Designing a Minibinder for a Lactobacillus Replication Initiation Protein

The target is a replication initiation factor domain-containing protein from Lactobacillus. The binder covers a sheet of strands and the helices flanking it, a surface of hydrophobic side chains interspersed with arginines and aspartates. It does so with 65 residues that form two helices and a strand.

Target sequence: MKDTNLVVTIDWLEFTVLNAQMANVMELLGLDIAEFSQLSKGRYGYQSQIKWKNGNIFIMFTPTNDEEDIKNVKVNLKSGVHVIISGQGCRQYSVKNDLIALMRELHARDRVNFTRIDLAIDDFESEIINYDRIHKAAIAGEFTSRWSKWDEVNSRQTSTNEYLGRTMYFGSQASDLFCRIYDKTCGTQEE

Starting binder: MKKTAYEQSKEILEEFYKNYKDAKSKKLFKEALEFIKFVLDPKNAKGSSKGRPPVTLRIKPKKKK

Predicted starting complex, target first:
């Protein structure tokens, strides 16, 4: 069976660039600092956060100088610059840029720490991914060596008990490997 | 020739894990690929395309020193 009609995309890329200033990070991303606006709060222990105006790319840092213009801000080199490219951000960034090329550029630097990647597997034209088979495997205990728990969330029409939606989750948000699988055959409620 | 979904996944994860040499990272990389291979098993039945990705796999490696 061929799976060449499946599309695999990066749906989250998160990393920290240590020993770098904002200009270095903008060069790595291939983006212009003028395309970013400052948010009211930092995140994850960083004092400041900026967001790309064209999409969901978030950059966090801790300033070391008292400067209002983000072009002139100096960044704490030890905490570095933390970058989140979210699901929509990955798609928006990929219009003109290549996420794999970005990872290659980041690995060429001395001090980069990757914290998260998400892969999304989409079955546009091929019907290879089978929810019921994976669900049966989970019930049979085939994943106990990897995950201590899994969850399912089901939604049913009250009159027929037919599924309106089914989703399995393996692991949790704290896990080093977390998986969400939803049943594509239950999508009629979006009409 | 188009790359398979498994080959695409492997290329992405190989780049992501390029500089992670510790045993835990290697194990996590292997386990992620093994699960993707299971999900893509050709024994799967045909379903409908809805434009939403049916599978999302999130990976959080240990912090590199």
């Amino acid at each position: 069976m061929k799976d060449t009609n499946l599309v695999v995309t990066i749906d989250w890329l998160e990393f920290t660039v240590l020993n770098a200033q904002m200009a270095n990070v903008m060069e790595l991303l291939g983006l212009d600092i003028a395309e970013f606006s400052q948010l009211s709060k930092g995140r994850y222990g960083y004092q400041s956060q900026i967001k790309w105006k064209n999409g969901n790319i978030f950059i966090m840092f801790t300033p070391t100088n008292d400067e209002e213009d983000i072009k002139n801000v100096k960044v704490n080199l030890k905490s570095g610059v933390h970058v989140i490219i979210s699901g929509q951000g990955c798609r928006q960034y990929s219009v003109k840029n290549d996420l794999i090329a970005l990872m290659r550029e980041l690995h060429a630097r001395d001090r980069v720490n990757f914290t998260r990647i998400d892969l999304a597997i989409d079955d546009f034209e091929s019907e290879i991914i089978n929810y019921d088979r994976i669900h049966k495997a989970a019930i049979a205990g085939e994943f106990t060596s990897r995950w201590s728990k899994w969850d399912e969330v089901n939604s049913r029409q009250t009159s027929t008990n037919e599924y309106l939606g089914r989703t399995m989750y393996f692991g949790s948000q704290a896990s080093d490997l977390f998986c969400r699988i939803y049943d594509k055959t239950c999508g009629t409620q979006e009409e | 020739m188009k790359k398979t979904a498994y080959e695409q996944s492997k290329e992405i994860l190989e780049e992501f894990y390029k500089n992670y040499k510790d045993a835990k990272s290697k194990k996590l990389f292997k386990e992620a690929l093994e699960f993707i291979k299971f999900v893509l098993d050709p024994k799967n039945a045909k379903g409908s395309s809805k434009g939403r990705p049916p599978v999302t796999l999130r990976i959080k490696p240990k912090k590199k020193k």

Every structure and binding effect described here is computed, not measured. Each design is built on the incumbent, the best design so far, and compared with it.

What happens with Phe16→Val in the binder's first helix and Ile59→Asn in its strand? Result: a large predicted loss. In the incumbent, Phe16 nestles among target Leu13, Met103, Phe114, Arg116 and Ile117, while Ile59 pairs its backbone with Ile117 and touches Leu177. The variant cannot be placed reliably. Both substitutions remove hydrophobic bulk, so either could be responsible.

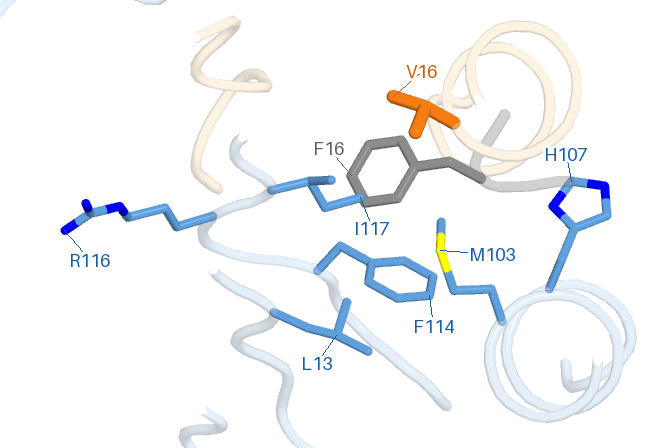
Phe16→Val near target Leu13, Met103 and Phe114, with the old side chain gray, the new one orange and target residues blue. In every panel, a dashed line is a polar contact in that particular model; a bond that most other predictions lack is treated as absent in the text.

How does Ser9→Asp, in the first helix, fare? Result: it scores far below the incumbent. Ser9 only grazes target Val8 and Leu119, and the variant has no dependable binding mode. A carboxylate is probably costly so close to these nonpolar residues.

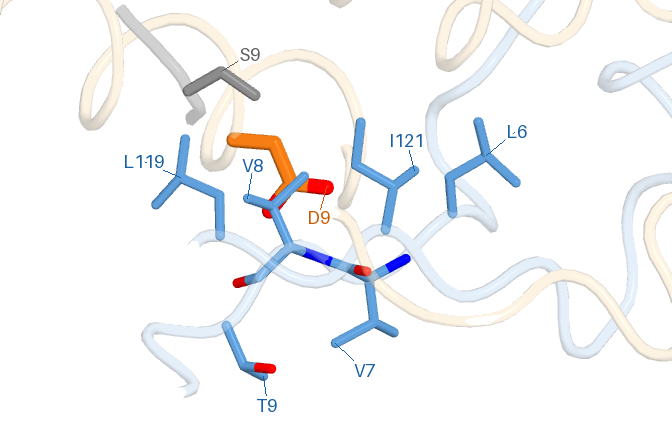
Ser9→Asp, overlaid on the earlier pose, near target Val8 and Leu119.

What about Glu15→His, further along that helix? Result: the modelled interaction gets much weaker. Glu15 lies against target Met103 and forms a salt bridge with Arg104. Histidine cannot supply that negative charge, which may be why no convincing complex emerges.

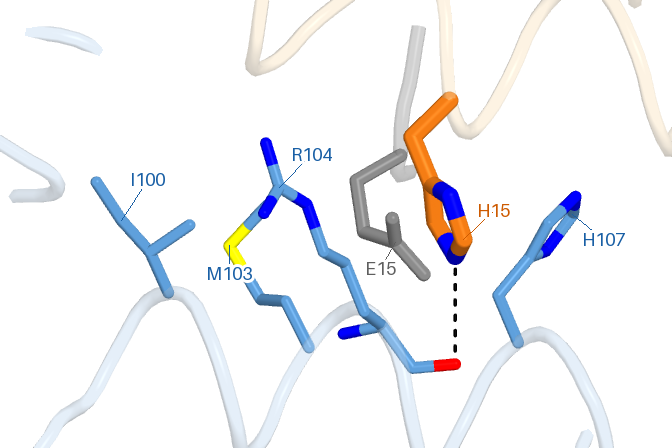
Glu15→His near target Met103, Arg104 and His107.

What do Glu31→Asp and Phe38→Tyr do in the second helix? Result: predicted binding is improved, and this design becomes the incumbent. The shorter Asp31 retains the salt bridge to target Arg146. Tyr38 still touches Phe143, gives up Ile134 and Ala137, and gains a backbone hydrogen bond to Arg133. Neither substitution can be credited separately.

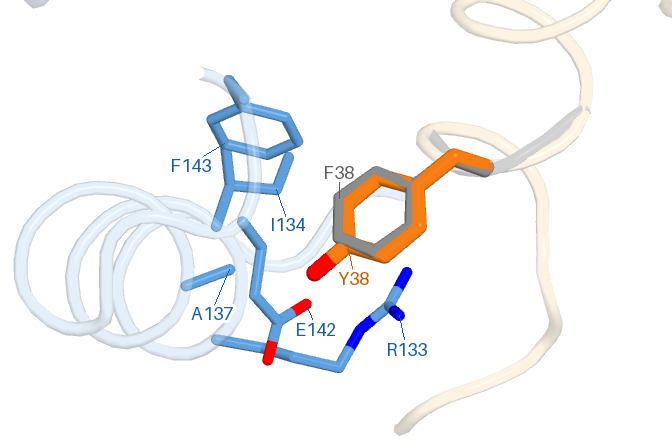
Phe38→Tyr among target Arg133, Ile134, Ala137 and Phe143.

Where does Phe35→Met, in the second helix, lead? Result: to a large predicted loss. Phe35 sits among target Phe143, Trp147, Phe170, Cys179 and Ile181, and methionine reaches all but Ile181. The contacts change modestly, but a flexible chain plausibly fills this aromatic pocket less well than a rigid ring.

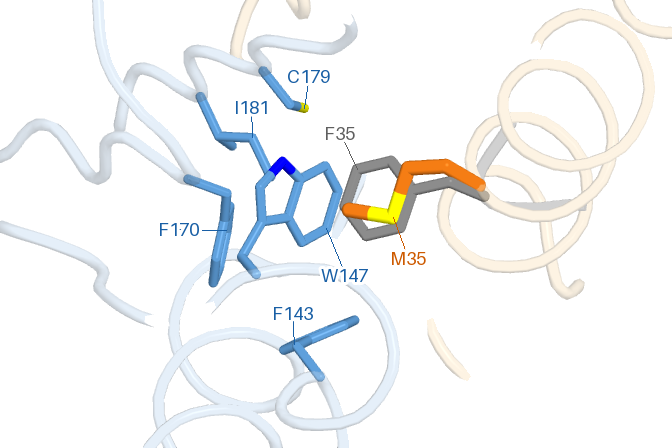
Phe35→Met among target Phe143, Trp147, Phe170, Cys179 and Ile181.

What follows from Asn19→Gln, in the loop between the helices? Result: the modelled interaction gets weaker. Asn19 hydrogen bonds to target His107, whereas the longer glutamine reaches the backbone of Val112 and Phe114. Binder Glu15 also loses its backbone bond to His107, so the new bonds seem a poor trade for that anchor.

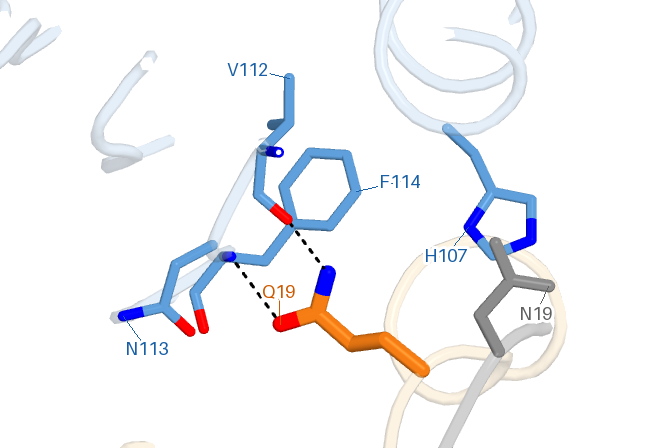
Asn19→Gln near target His107, Val112 and Phe114.

How does the second helix respond to Ile36→Phe? Result: the substitution is computed to be highly unfavorable. Ile36 rests against target Ile121, and with phenylalanine the binder finds no trustworthy placement. The ring may be too bulky for the space.

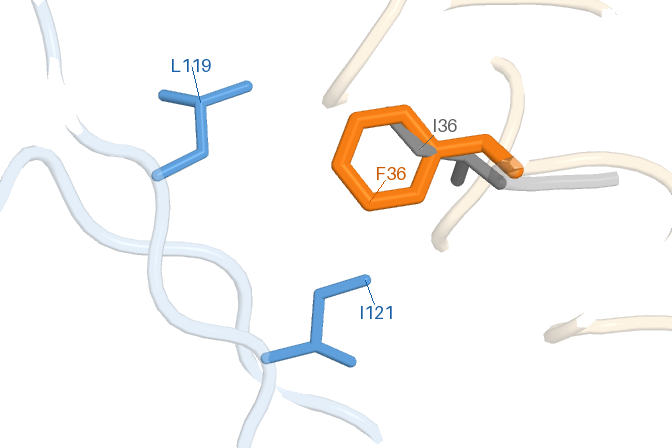
Ile36→Phe near target Leu119 and Ile121.

And Ala45→Gln, in the loop before the strand? Result: it scores below the incumbent. Alanine skims target Glu127 through Asn130, and glutamine likewise only brushes Asp3, Glu127 and Ile128. Binder Tyr38 swaps its bond with Arg133 for one with Glu142, but the contacts offer no clear cause.

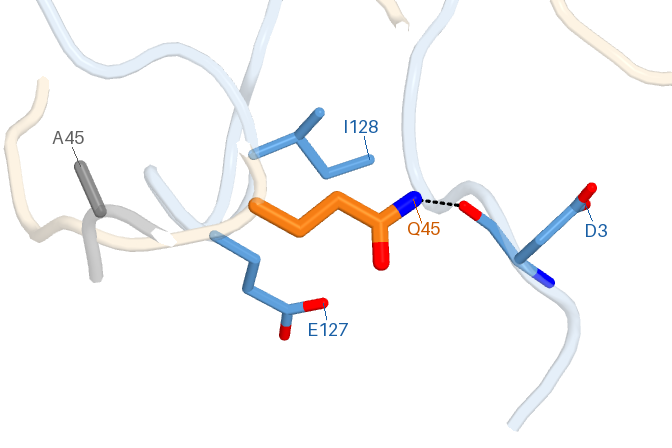
Ala45→Gln near target Asp3, Glu127 and Ile128, with the old binder overlaid on the new pose.

What is the effect of Ala5→Asp, early in the first helix? Result: predicted binding is sharply reduced. Ala5 touches target Leu6 and makes a backbone hydrogen bond with Asp3. The variant's position is uncertain, perhaps because it puts a negative charge beside both a leucine and another aspartate.

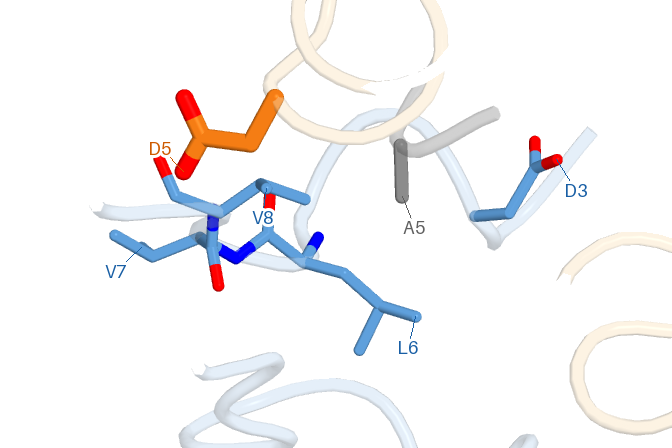
Ala5→Asp, overlaid on the earlier pose, near target Asp3 and Leu6.

What comes of Pro53→Ile, in the binder's strand? Result: a large predicted gain, and a new incumbent. Pro53 lies against target Ala120 and Asp122. Ile53 instead pairs its backbone with Asp123 and contacts Ile129 and Tyr131, while binder Arg52 gains a salt bridge to Asp122. Isoleucine suits strands and has the backbone NH that proline lacks, which probably helps the pairing extend.

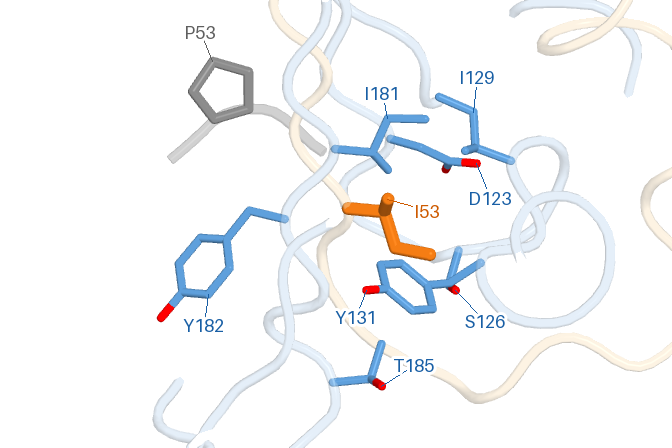
Pro53→Ile near target Asp123, Ile129 and Tyr131, with the old binder overlaid on the new pose.

How does Asn19→Gln fare together with Ile59→Pro, at the strand's end? Result: the pair scores below the incumbent. Gln19 again leaves target His107 for Val112 and Phe114. Pro59 makes no lasting contact, forfeiting the backbone pairing with Ile117 and the contact with Leu177. Since Gln19 was already unfavorable alone, proline's share is unclear.

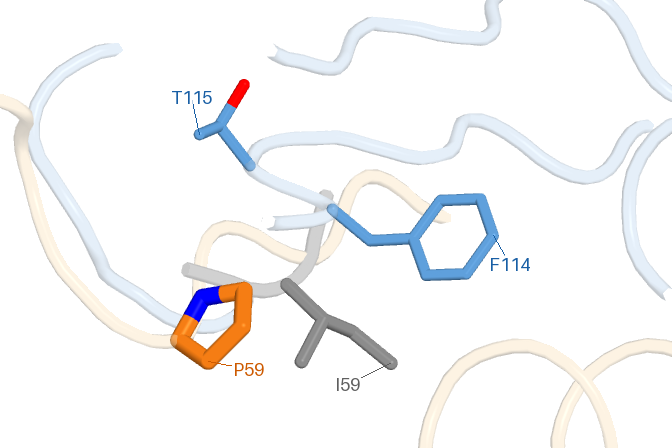
Ile59→Pro near target Phe114 and Thr115, with the old binder overlaid on the new pose.

What does the reversion Tyr38→Phe do? Result: predicted binding is essentially unchanged, so Tyr38 stays. Both rings touch target Phe143, and phenylalanine adds Ala137. The hydroxyl appears dispensable in this background.

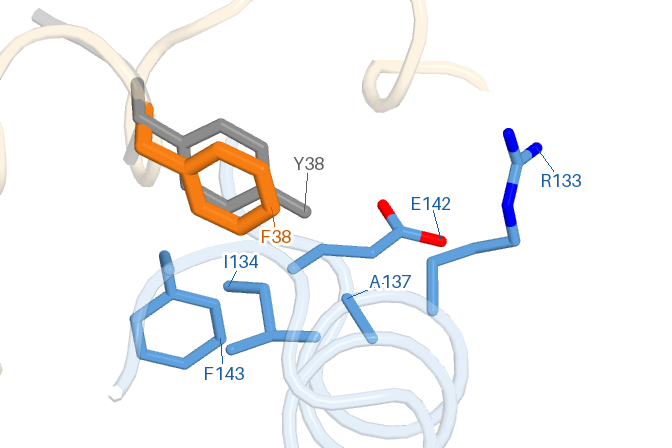
Tyr38→Phe near target Ala137 and Phe143.

What about Gln8→Phe in the first helix with Val39→Met in the second? Result: the modelled interaction gets far weaker. Phe8 touches target Val8, as glutamine does. Met39 keeps Ile134 but exchanges Ile129 for Ile181, and binder Phe35 loses Phe170. Methionine may disturb this hydrophobic cluster, though its effect is not isolated.

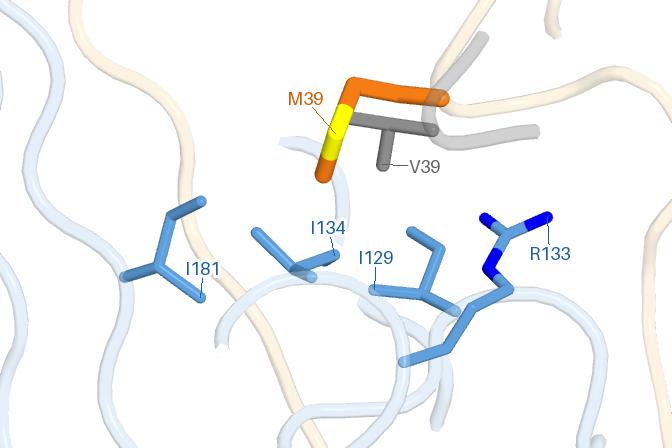
Val39→Met among target Ile129, Ile134 and Ile181.

And Gln8→Tyr with Asp31→Gln? Result: the design scores about level with the incumbent and is not kept. Tyr8 keeps target Val8 and adds Ile100, while Gln31 stays against Arg146 without the salt bridge. The effects may cancel, or both may be small.

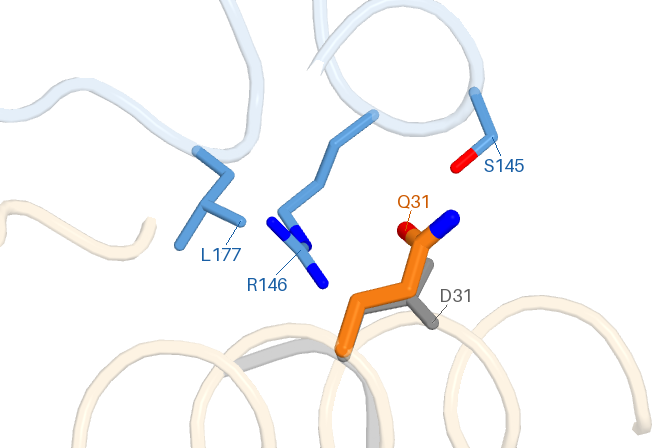
Asp31→Gln near target Arg146.

What happens with Pro54→His, in the strand? Result: the modelled interaction gets stronger, and this design takes over as incumbent. Pro54 pairs with the backbone of target Tyr182 and touches Lys184. His54 pairs with Arg180, touches Asp11, and hydrogen bonds to Asp118 and Arg180. The binder shifts and its strand changes register, so that Ile53 now pairs with Ile121. Histidine can donate and accept hydrogen bonds, which suits this charged patch, but the gain may belong to the whole rearrangement.

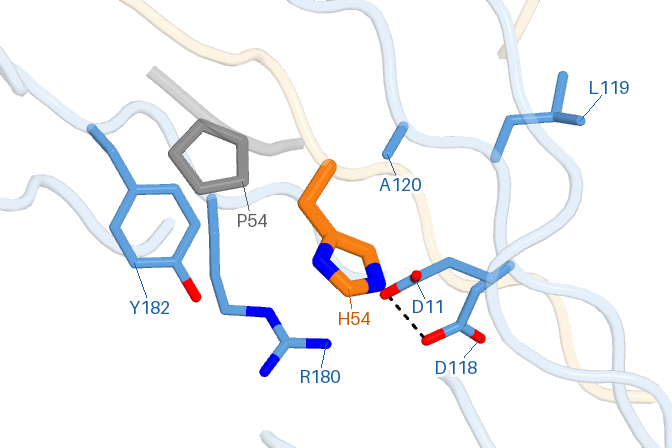
Pro54→His near target Asp11, Asp118 and Arg180, with the old binder overlaid on the new pose.

What does Met1→Arg do at the binder's N-terminus? Result: no appreciable predicted change, and the incumbent stands. Neither residue holds a persistent contact with the target. Elsewhere, binder Asp31 loses its salt bridge to Arg146 without evident cost.

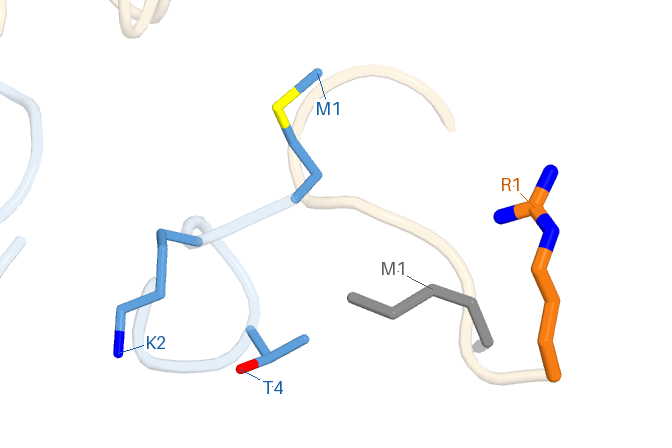
Met1→Arg near target Met1, Lys2 and Thr4.

The best design overall carries Glu31→Asp, Phe38→Tyr, Pro53→Ile and Pro54→His. It scores far above the starting binder, and its interface is predicted with confidence.

Final binder: MKKTAYEQSKEILEEFYKNYKDAKSKKLFKDALEFIKYVLDPKNAKGSSKGRIHVTLRIKPKKKK

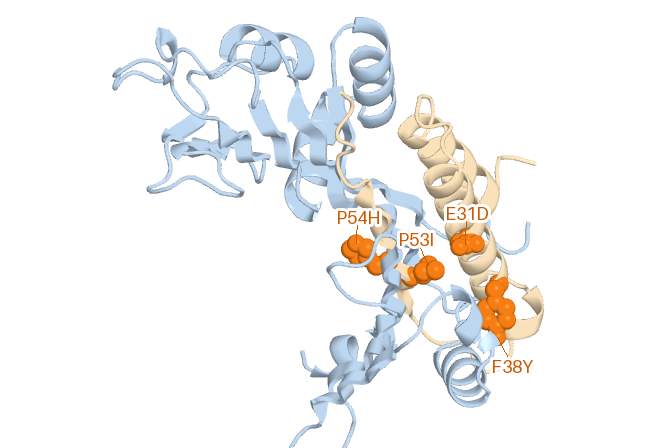
The final complex, with the target pale blue, the binder pale orange and side chains that differ from the start as orange spheres.

So what does this target want from a binder? The predictions favor a strand that pairs with target backbone on both sides, along Thr115 to Asp123 and Asp176 to Lys184. In place of prolines, they favor a strand-forming hydrophobic residue at binder position 53 and a hydrogen-bonding histidine at 54, facing target Asp118 and Arg180.

On the helices, they favor aromatic Phe35 in the pocket around target Phe143 and Trp147, with a compact aliphatic residue at 36. Phe16 and Val39 also look worth keeping, although each was changed only alongside another residue. Among polar side chains, they favor an acid at 15 for target Arg104 and the short amide of Asn19 for His107.

Position 38 accepts either phenylalanine or tyrosine, position 1 appears tolerant, and the salt bridge from 31 seems optional. The predictions argue against aspartate at 5 or 9, glutamine at 19 or 45, methionine at 35 and phenylalanine at 36.